# How a nanobody meets ribosomal protein uL24

The starting design is a 126-residue nanobody modelled against uL24, a protein of the large ribosomal subunit, from Planctomycetota. It rests on a patch of strands and loops, using its CDR2 and CDR3 loops and part of its framework.

Target sequence: MNFRINDEVIVISGASKGHQGKIIKIDRDAKKVIVEGAAKVWKHVRQSQKNPQGGRLSKEMPISASNVMIVDPSTGKPSRIGLRFLQDGSKERFAKQSGTSLGQVSPAKSSRAAK

Starting nanobody: QVQLVESGGGLVQPGGSLRLSCAASGSIISLNLMGWYRQAPGKQRELVAHISRNGYTYYADSVKGRFTISRDNAKNTVYLQMNSLKPEDTAVYYCNEFRLLDDDDDDDGVSGLDSWGQGTQVTVSS

A model of the two together, with the target as the first chain:
């Protein structure tokens, strides 16, 4: 899973299909993400010092990372994320649909630059 | 398929305003992404703005703060309010509707189906 916090994404399936927002949390082990405003549920919480109001609170629930796609910054449309190594050996994410870079994920390493 | 009809283009002086409309008809589904793209002569079509069904808006950097996209789901219409227009905004403006497909995704990056309008000319000249 190649998502990062603050990625612009759209939900492509499930109950939140069509919802667009930013990723606010990532669980890489469960392969789930939390998208701002998506998959909201009401939870009953007991009154406490941490939650003095108590009662029903709205909360974004994790959704499967397979149910979201990046919004391609060049085309404005949903795209899968690709990874590629640049000529200097650095690694970046890119939107597969347009080839547009989504930013570097690791610096150059000599072991990747030379074969 | 959806039919898209743009209107509201025209000739305007720099600093002026125009409001584009795109009315959608035909086979309407519950979940879509609607937006505006533009193409100037000799250039590729580029995103201007889009709006999701839940009203989340996304703008190209070149138009942020000047353009506002909105939609009226009861009328199946999307609007683009263009303020502070510049000569570089001159282009044919196209309405787009992008339908999200269930479980038909593949590795080429296509996750839906596009419908395009015929375009409306916007010309900003002194």
């Amino acid at each position: 899973m190649n998502f990062r916090i603050n990625d612009e994404v759209i939900v492509i399936s499930g109950a939140s299909k069509g919802h667009q927002g930013k990723i606010i949390k990532i669980d890489r082990d469960a392969k789930k993400v939390i998208v701002e405003g998506a998959a909201k549920v009401w939870k009953h919480v007991r009154q406490s010092q941490k939650n003095p109001q108590g009662g029903r609170l709205s909360k974004e629930m994790p959704i499967s990372a397979s149910n979201v796609m990046i919004v391609d910054p060049s085309t404005g449309k949903p795209s899968r994320i690709g990874l590629r190594f640049l000529q200097d050996g650095s690694k970046e994410r890119f939107a597969k649909q347009s080839g547009t870079s989504l930013g570097q994920v690791s610096p150059a390493k000599s072991s990747r630059a030379a074969k | 398929q959806v039919q898209l009809v743009e209107s509201g283009g025209g000739l305007v002086q720099p600093g002026g305003s125009l409001r584009l409309s795109c009315a959608a008809s035909g086979s309407i589904i519950s979940l879509n992404l609607m937006g505006w793209y533009r193409q100037a002569p000799g250039k590729q079509r580029e995103l201007v703005a889009h709006i999701s069904r839940n009203g989340y808006t996304y703008y190209a950097d070149s138009v942020k703060g000047r353009f506002t996209i909105s939609r009226d789901n009861a009328k199946n219409t999307v609007y683009l309010q263009m303020n502070s227009l510049k000569p570089e905004d001159t282009a044919v403006y196209y309405c787009n509707e992008f339908r999200l497909l269930d479980d038909d995704d593949d590795d080429d990056g296509v996750s839906g189906l596009d419908s395009w309008g015929q375009g409306t000319q916007v010309t900003v000249s002194s």

Residues are numbered sequentially along each chain, not by an antibody scheme. In CDR2, His50 hydrogen-bonds to target Gln20, Asn54 to target His19, and Tyr56 to target Glu8, which the binder's Tyr58 also leans against. In CDR3, Phe98 lies on target Lys77 and Pro78, Leu100 meets target Ile12 and Lys17, and Asp102 and Asp114 form salt bridges with target Lys17 and Lys77, respectively. Framework residues Tyr37 and Leu47 sit against target Thr75.

All structures and effects here are computed rather than measured, with each outcome drawn from a comparison of predicted interfaces.

## CDR2 against the target's strands

The first mutant changes His50 to Gln in CDR2 and Asp114 to Trp in CDR3, and predicted binding is weaker. His50 hydrogen-bonds to both target Gln20 and the backbone of target Gly76. Glutamine is polar too but has a different shape, while tryptophan cannot replace the salt bridge to target Lys77. The mutant has no reliable placement on the target, and either change could be responsible.

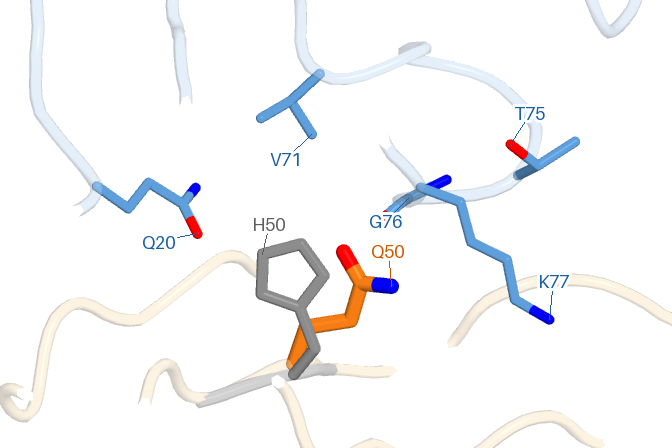
His50 to Gln near target Gln20 and Gly76, with the old side chain gray, the new one orange and target residues blue. Here and below, any dashes link polar atoms that lie close in one sampled model; the text follows the consensus of the predictions, so the two can differ.

Changing Asn54 to Arg in CDR2 and Ser111 to Thr in CDR3 gives a poorer predicted binder. Asn54 hydrogen-bonds to target His19 and the backbone of target Gln20, whereas Ser111 has no consistent contact. A long arginine may not fit where a short amide does, though the new pose is uncertain and neither change is tested alone.

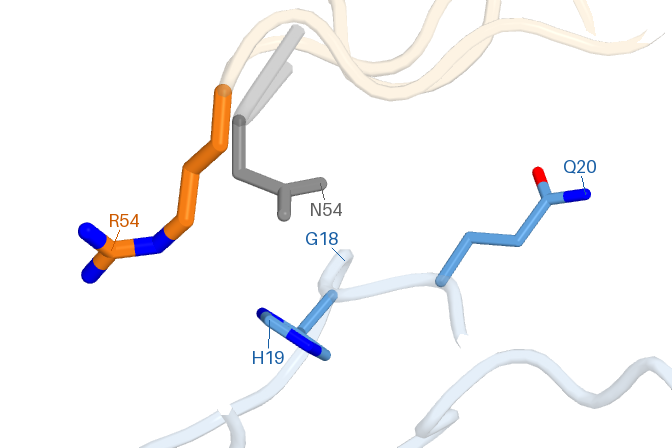
Asn54 to Arg beside target Gly18, His19 and Gln20.

With Tyr56 to Asp in CDR2, predicted affinity decreases. The tyrosine lies across target Glu8, Gln20 and Gly21 and hydrogen-bonds to that glutamate. No dependable pose emerges for the mutant, but aspartate would plausibly cover less surface and bring a negative charge close to another.

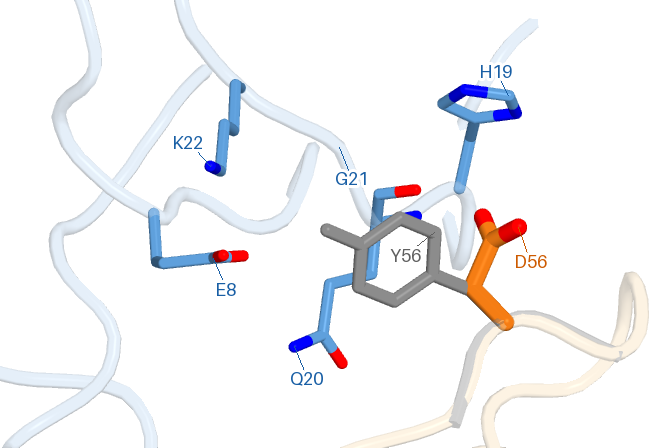
Tyr56 to Asp with target Glu8, Gln20, Gly21 and Lys22.

Nearby, Tyr58 to Leu is predicted to be advantageous. The tyrosine rests against target Glu8, while leucine only grazes target Glu8, Val71 and Gly76. These light contacts do not explain the gain, although a smaller nonpolar side chain may be easier to accommodate. This mutant becomes the best design so far.

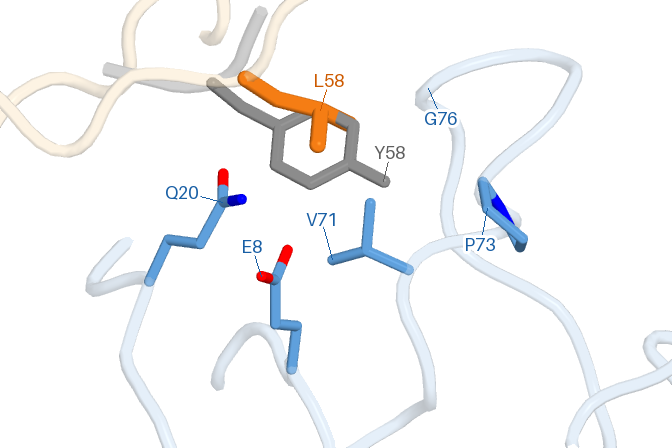
Tyr58 to Leu among target Glu8, Val71 and Gly76.

## CDR3 and CDR1 around the contact patch

For Gly109 to Tyr in CDR3, the predicted effect is strongly negative. Glycine makes only glancing contact with target Met69 and Arg80, and the mutant cannot be placed with confidence. Replacing a flexible glycine could alter the loop's shape, but the contacts offer no clear cause.

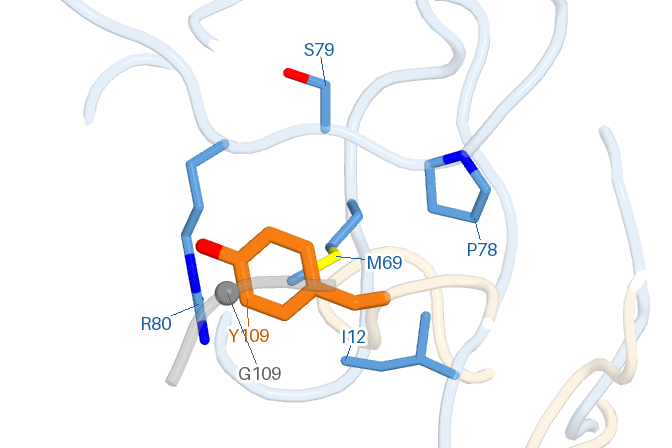
Gly109 to Tyr near target Met69, Pro78 and Arg80.

The next mutant combines Ile28 to Asp in CDR1 with the same Gly109 to Tyr, and predicted binding is stronger than for the best design so far. Neither residue at binder position 28 holds a steady contact, and Tyr109 just brushes target Met69. Elsewhere, the binder's Arg53 settles against target Gly18.

Since Tyr109 alone is strongly unfavorable, Asp28 makes the difference in this background, perhaps by influencing how the loops sit. Its effect without Tyr109 is unknown. Both changes are carried forward.

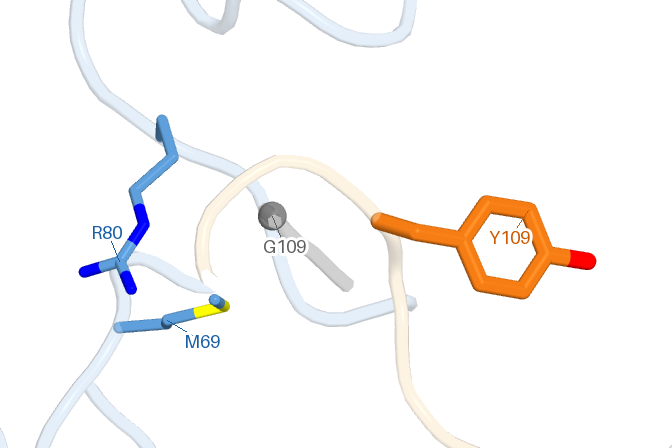
Gly109 to Tyr beside target Met69 and Arg80.

Within CDR3, Asp102 to Gln plus Val110 to Ile is predicted to be tolerated, with no clear gain. The salt bridge to target Lys17 gives way to faint contact with target Ile12 and Lys17, while isoleucine rests on target Pro78 as valine does. That bridge therefore looks dispensable, unless the isoleucine compensates. Neither change is kept.

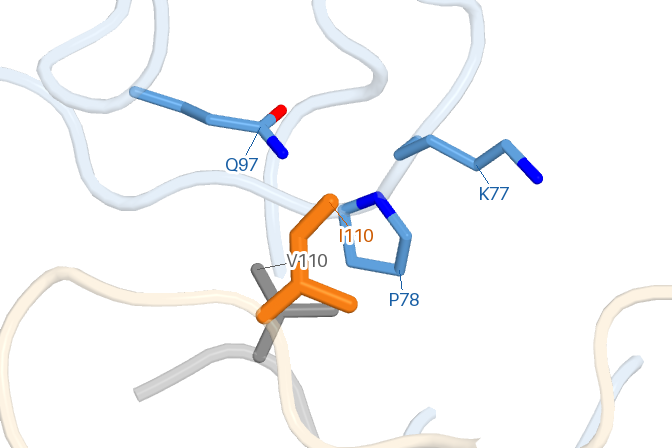
Val110 to Ile with target Lys77, Pro78 and Gln97.

Leu33 to Val, in CDR1, makes a much poorer predicted binder. Leucine only lightly touches target Ile10, Gln20 and Gly76, so the size of the loss is hard to read from its contacts. Valine is shorter and branches nearer the backbone, which might disturb the local fit, but the mutant's pose is too uncertain to tell.

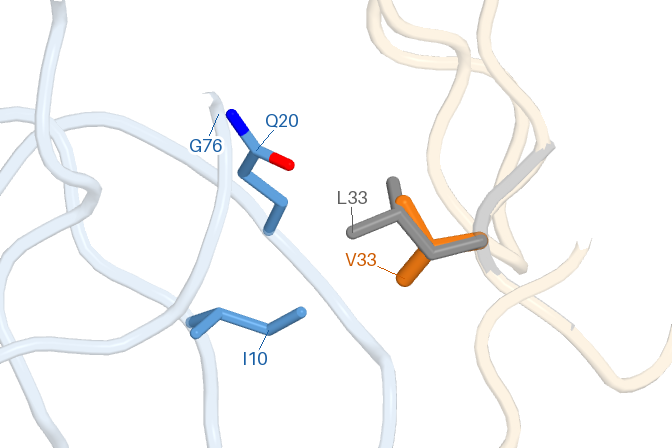
Leu33 to Val facing target Ile10, Gln20 and Gly76.

## Around target Gly18 and Pro78

When Arg53 changes to Gln in CDR2, predicted affinity decreases. Arginine lies along target Gly18 and His19 and hydrogen-bonds to the backbone of target Lys17. Glutamine keeps only the contact with Gly18, suggesting that arginine's reach matters here.

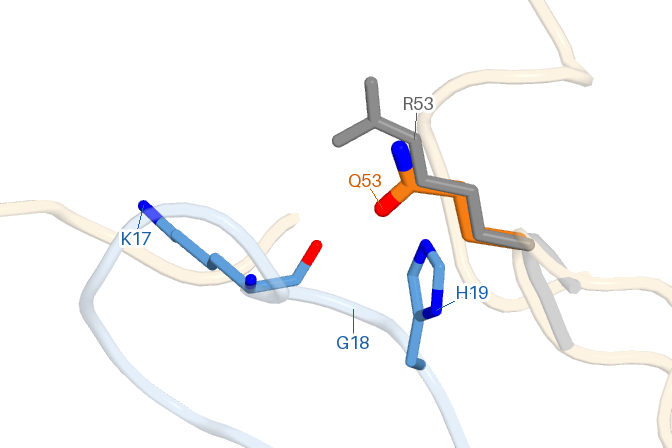
Arg53 to Gln alongside target Lys17, Gly18 and His19.

Val110 to Gly in CDR3 leaves predicted binding about the same. Valine sits against target Pro78, whereas glycine merely skims target Met69 and Pro78. A new backbone-to-backbone hydrogen bond between binder Asp108 and target Arg80 may offset the lost packing. The best design so far keeps its valine.

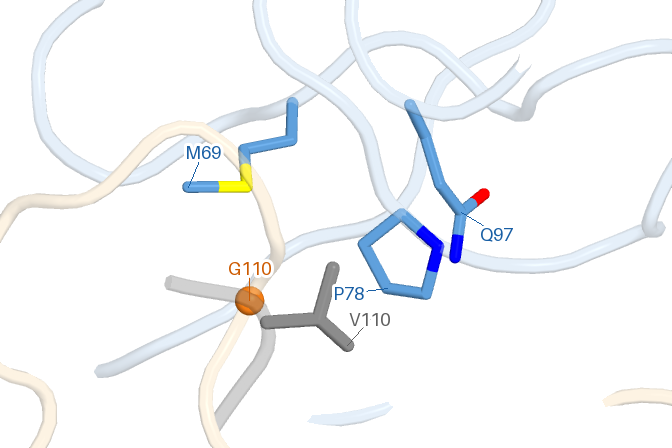
Val110 to Gly near target Met69, Pro78 and Gln97.

## Around target Glu8

Pairing Leu33 to Phe in CDR1 with Tyr56 to Arg in CDR2 is predicted to be very damaging. The new contacts look attractive: phenylalanine lies against target Ile10 and Gly18, where leucine's contacts were light, and arginine trades the tyrosine's hydrogen bond for salt bridges with target Glu8 and Glu36.

However, the arginine also approaches the positively charged target Lys22. In addition, binder Leu47 loses its contact with target Gly76, and binder Leu100 with target Ile12. Repulsion or a shifted fit may outweigh the new interactions, and neither change can be singled out.

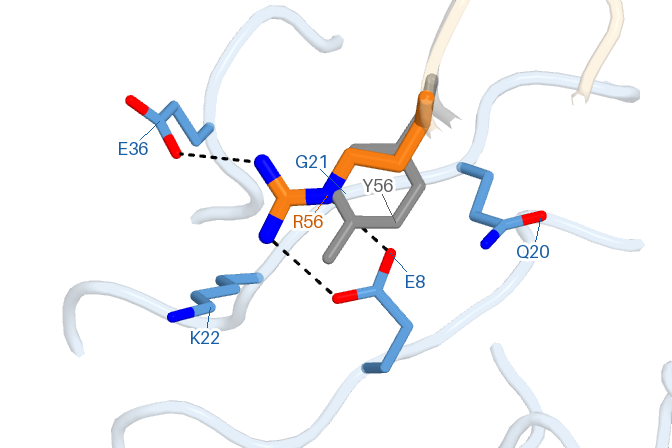
Tyr56 to Arg among target Glu8, Lys22 and Glu36.

With Leu58 to Lys in CDR2 and Asn96 to Leu in CDR3, predicted binding is far weaker. Leu58 grazes target Glu8, Gln20 and Val71, and Asn96 hydrogen-bonds to target Lys77. A leucine side chain cannot make that bond, and the new lysine may be poorly suited to its surroundings despite the nearby glutamate. Without a trustworthy pose, both remain possibilities.

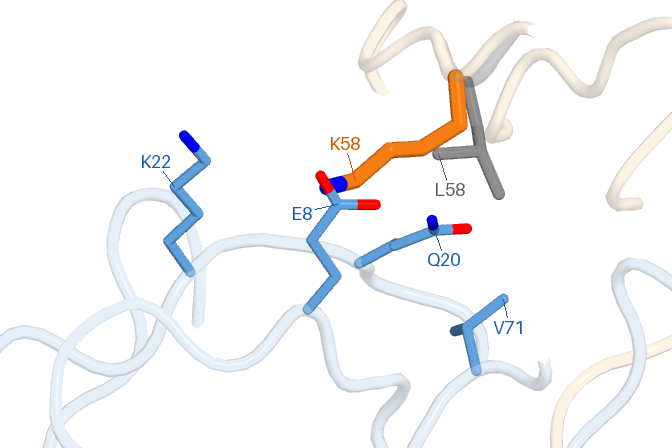
Leu58 to Lys with target Glu8, Gln20, Lys22 and Val71.

## CDR3 across target Ile12, Lys77 and Arg80

The predicted effect of Phe98 to Asn with Asp104 to Met, both in CDR3, is roughly neutral. Asparagine retains little of the ring's contact with target Lys77 and Pro78. Methionine, though, nestles against target Ile12 and Met69, where aspartate only brushed the isoleucine.

The trade spreads further. Binder Leu33 gains packing against target Ile10, and binder Arg53 a backbone hydrogen bond with target Gly18, while binder Leu47, Leu100 and Val110 lose packing against target Gly76, Ile12 and Pro78, respectively. Gains and losses appear to cancel, and the pair is not adopted.

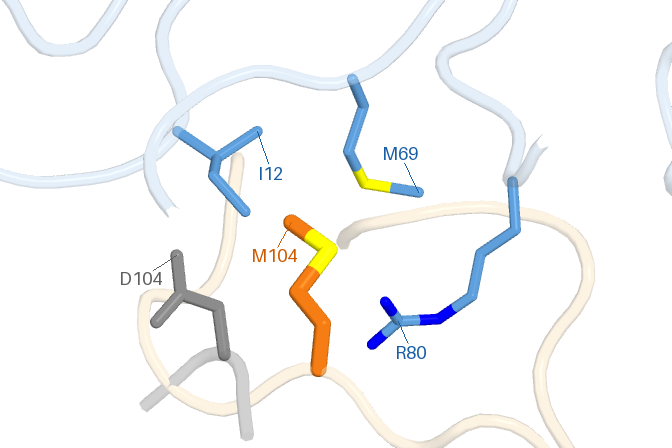
Asp104 to Met near target Ile12, Met69 and Arg80.

When Phe98 to Asn comes with Asp114 to Ala instead, predicted affinity decreases sharply. Both original residues engage target Lys77, one through its ring and the other through its charge, and the mutant finds no convincing pose. Because Asn98 is tolerated in the previous mutant, suspicion falls on the lost salt bridge. Still, Met104 may have masked a cost there, so the two losses could both matter.

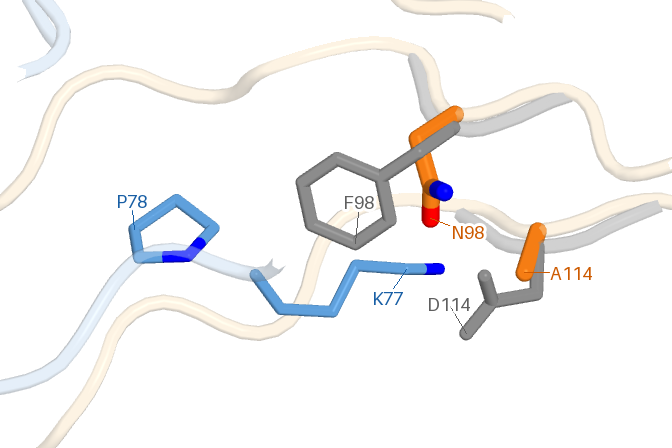
Phe98 to Asn and Asp114 to Ala beside target Lys77 and Pro78.

Changing Asp104 to Thr and Asp107 to Tyr, in CDR3's run of aspartates, yields a better predicted binder. Direct contacts do not account for it: Thr104 loses a faint contact with target Ile12, and Tyr107 skims only target Arg80, where aspartate also reached target Met69. Thinning the crowded negative charges may let the loop settle more favorably. Both changes are kept.

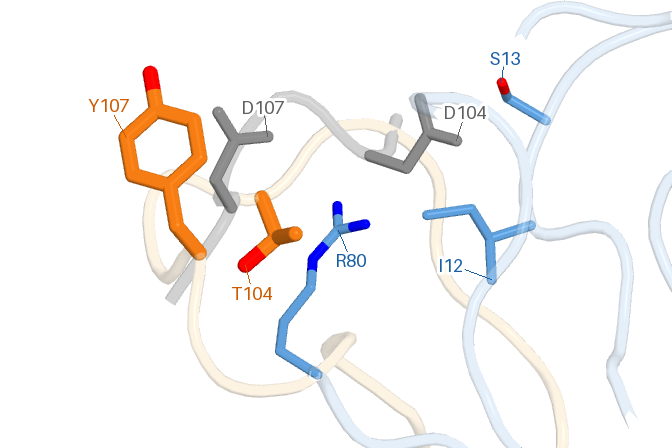
Asp104 to Thr and Asp107 to Tyr with target Ile12, Ser13 and Arg80.

## The whole interface

Best design overall: QVQLVESGGGLVQPGGSLRLSCAASGSDISLNLMGWYRQAPGKQRELVAHISRNGYTLYADSVKGRFTISRDNAKNTVYLQMNSLKPEDTAVYYCNEFRLLDDTDDYDYVSGLDSWGQGTQVTVSS

It carries Ile28 to Asp, Tyr58 to Leu, Asp104 to Thr, Asp107 to Tyr and Gly109 to Tyr. Predicted binding is far stronger than at the start, and the interface is modelled with moderate confidence. None of the changed residues is a main contact, which suggests that they help indirectly.

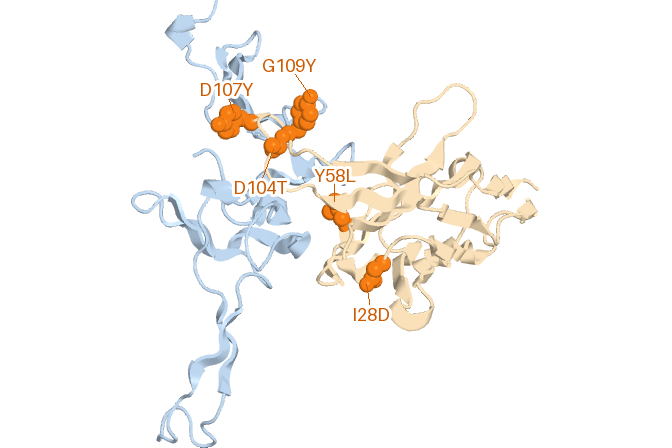
The whole final complex, with the target pale blue, the binder pale orange and side chains that differ from the start as orange spheres.

The predictions favor a binder that preserves CDR2's fit to target Glu8 and the stretch from Gly18 to Gly21. That means a long arginine at position 53, a tyrosine's ring and hydroxyl at 56 and, on the evidence of paired changes, the hydrogen bonds of His50 and Asn54. Leucine is the preferred residue among those tried at binder positions 33 and 58. Framework Tyr37 and Leu47 hold target Thr75, though no alternatives are tested.

In CDR3, the favored arrangement surrounds target Lys77 with polar Asn96, aromatic Phe98 and acidic Asp114. Binder Leu100 and Asp102 engage target Lys17, and binder Asp108 forms a salt bridge with target Lys96. Binder positions 102 and 110 appear forgiving, and uncharged residues at 104 and 107 are favored as a pair.

The predictions argue against a charged residue at binder position 56, shortening Leu33 or Arg53, introducing Tyr109 without Asp28, and combinations that remove a polar partner of target Lys77.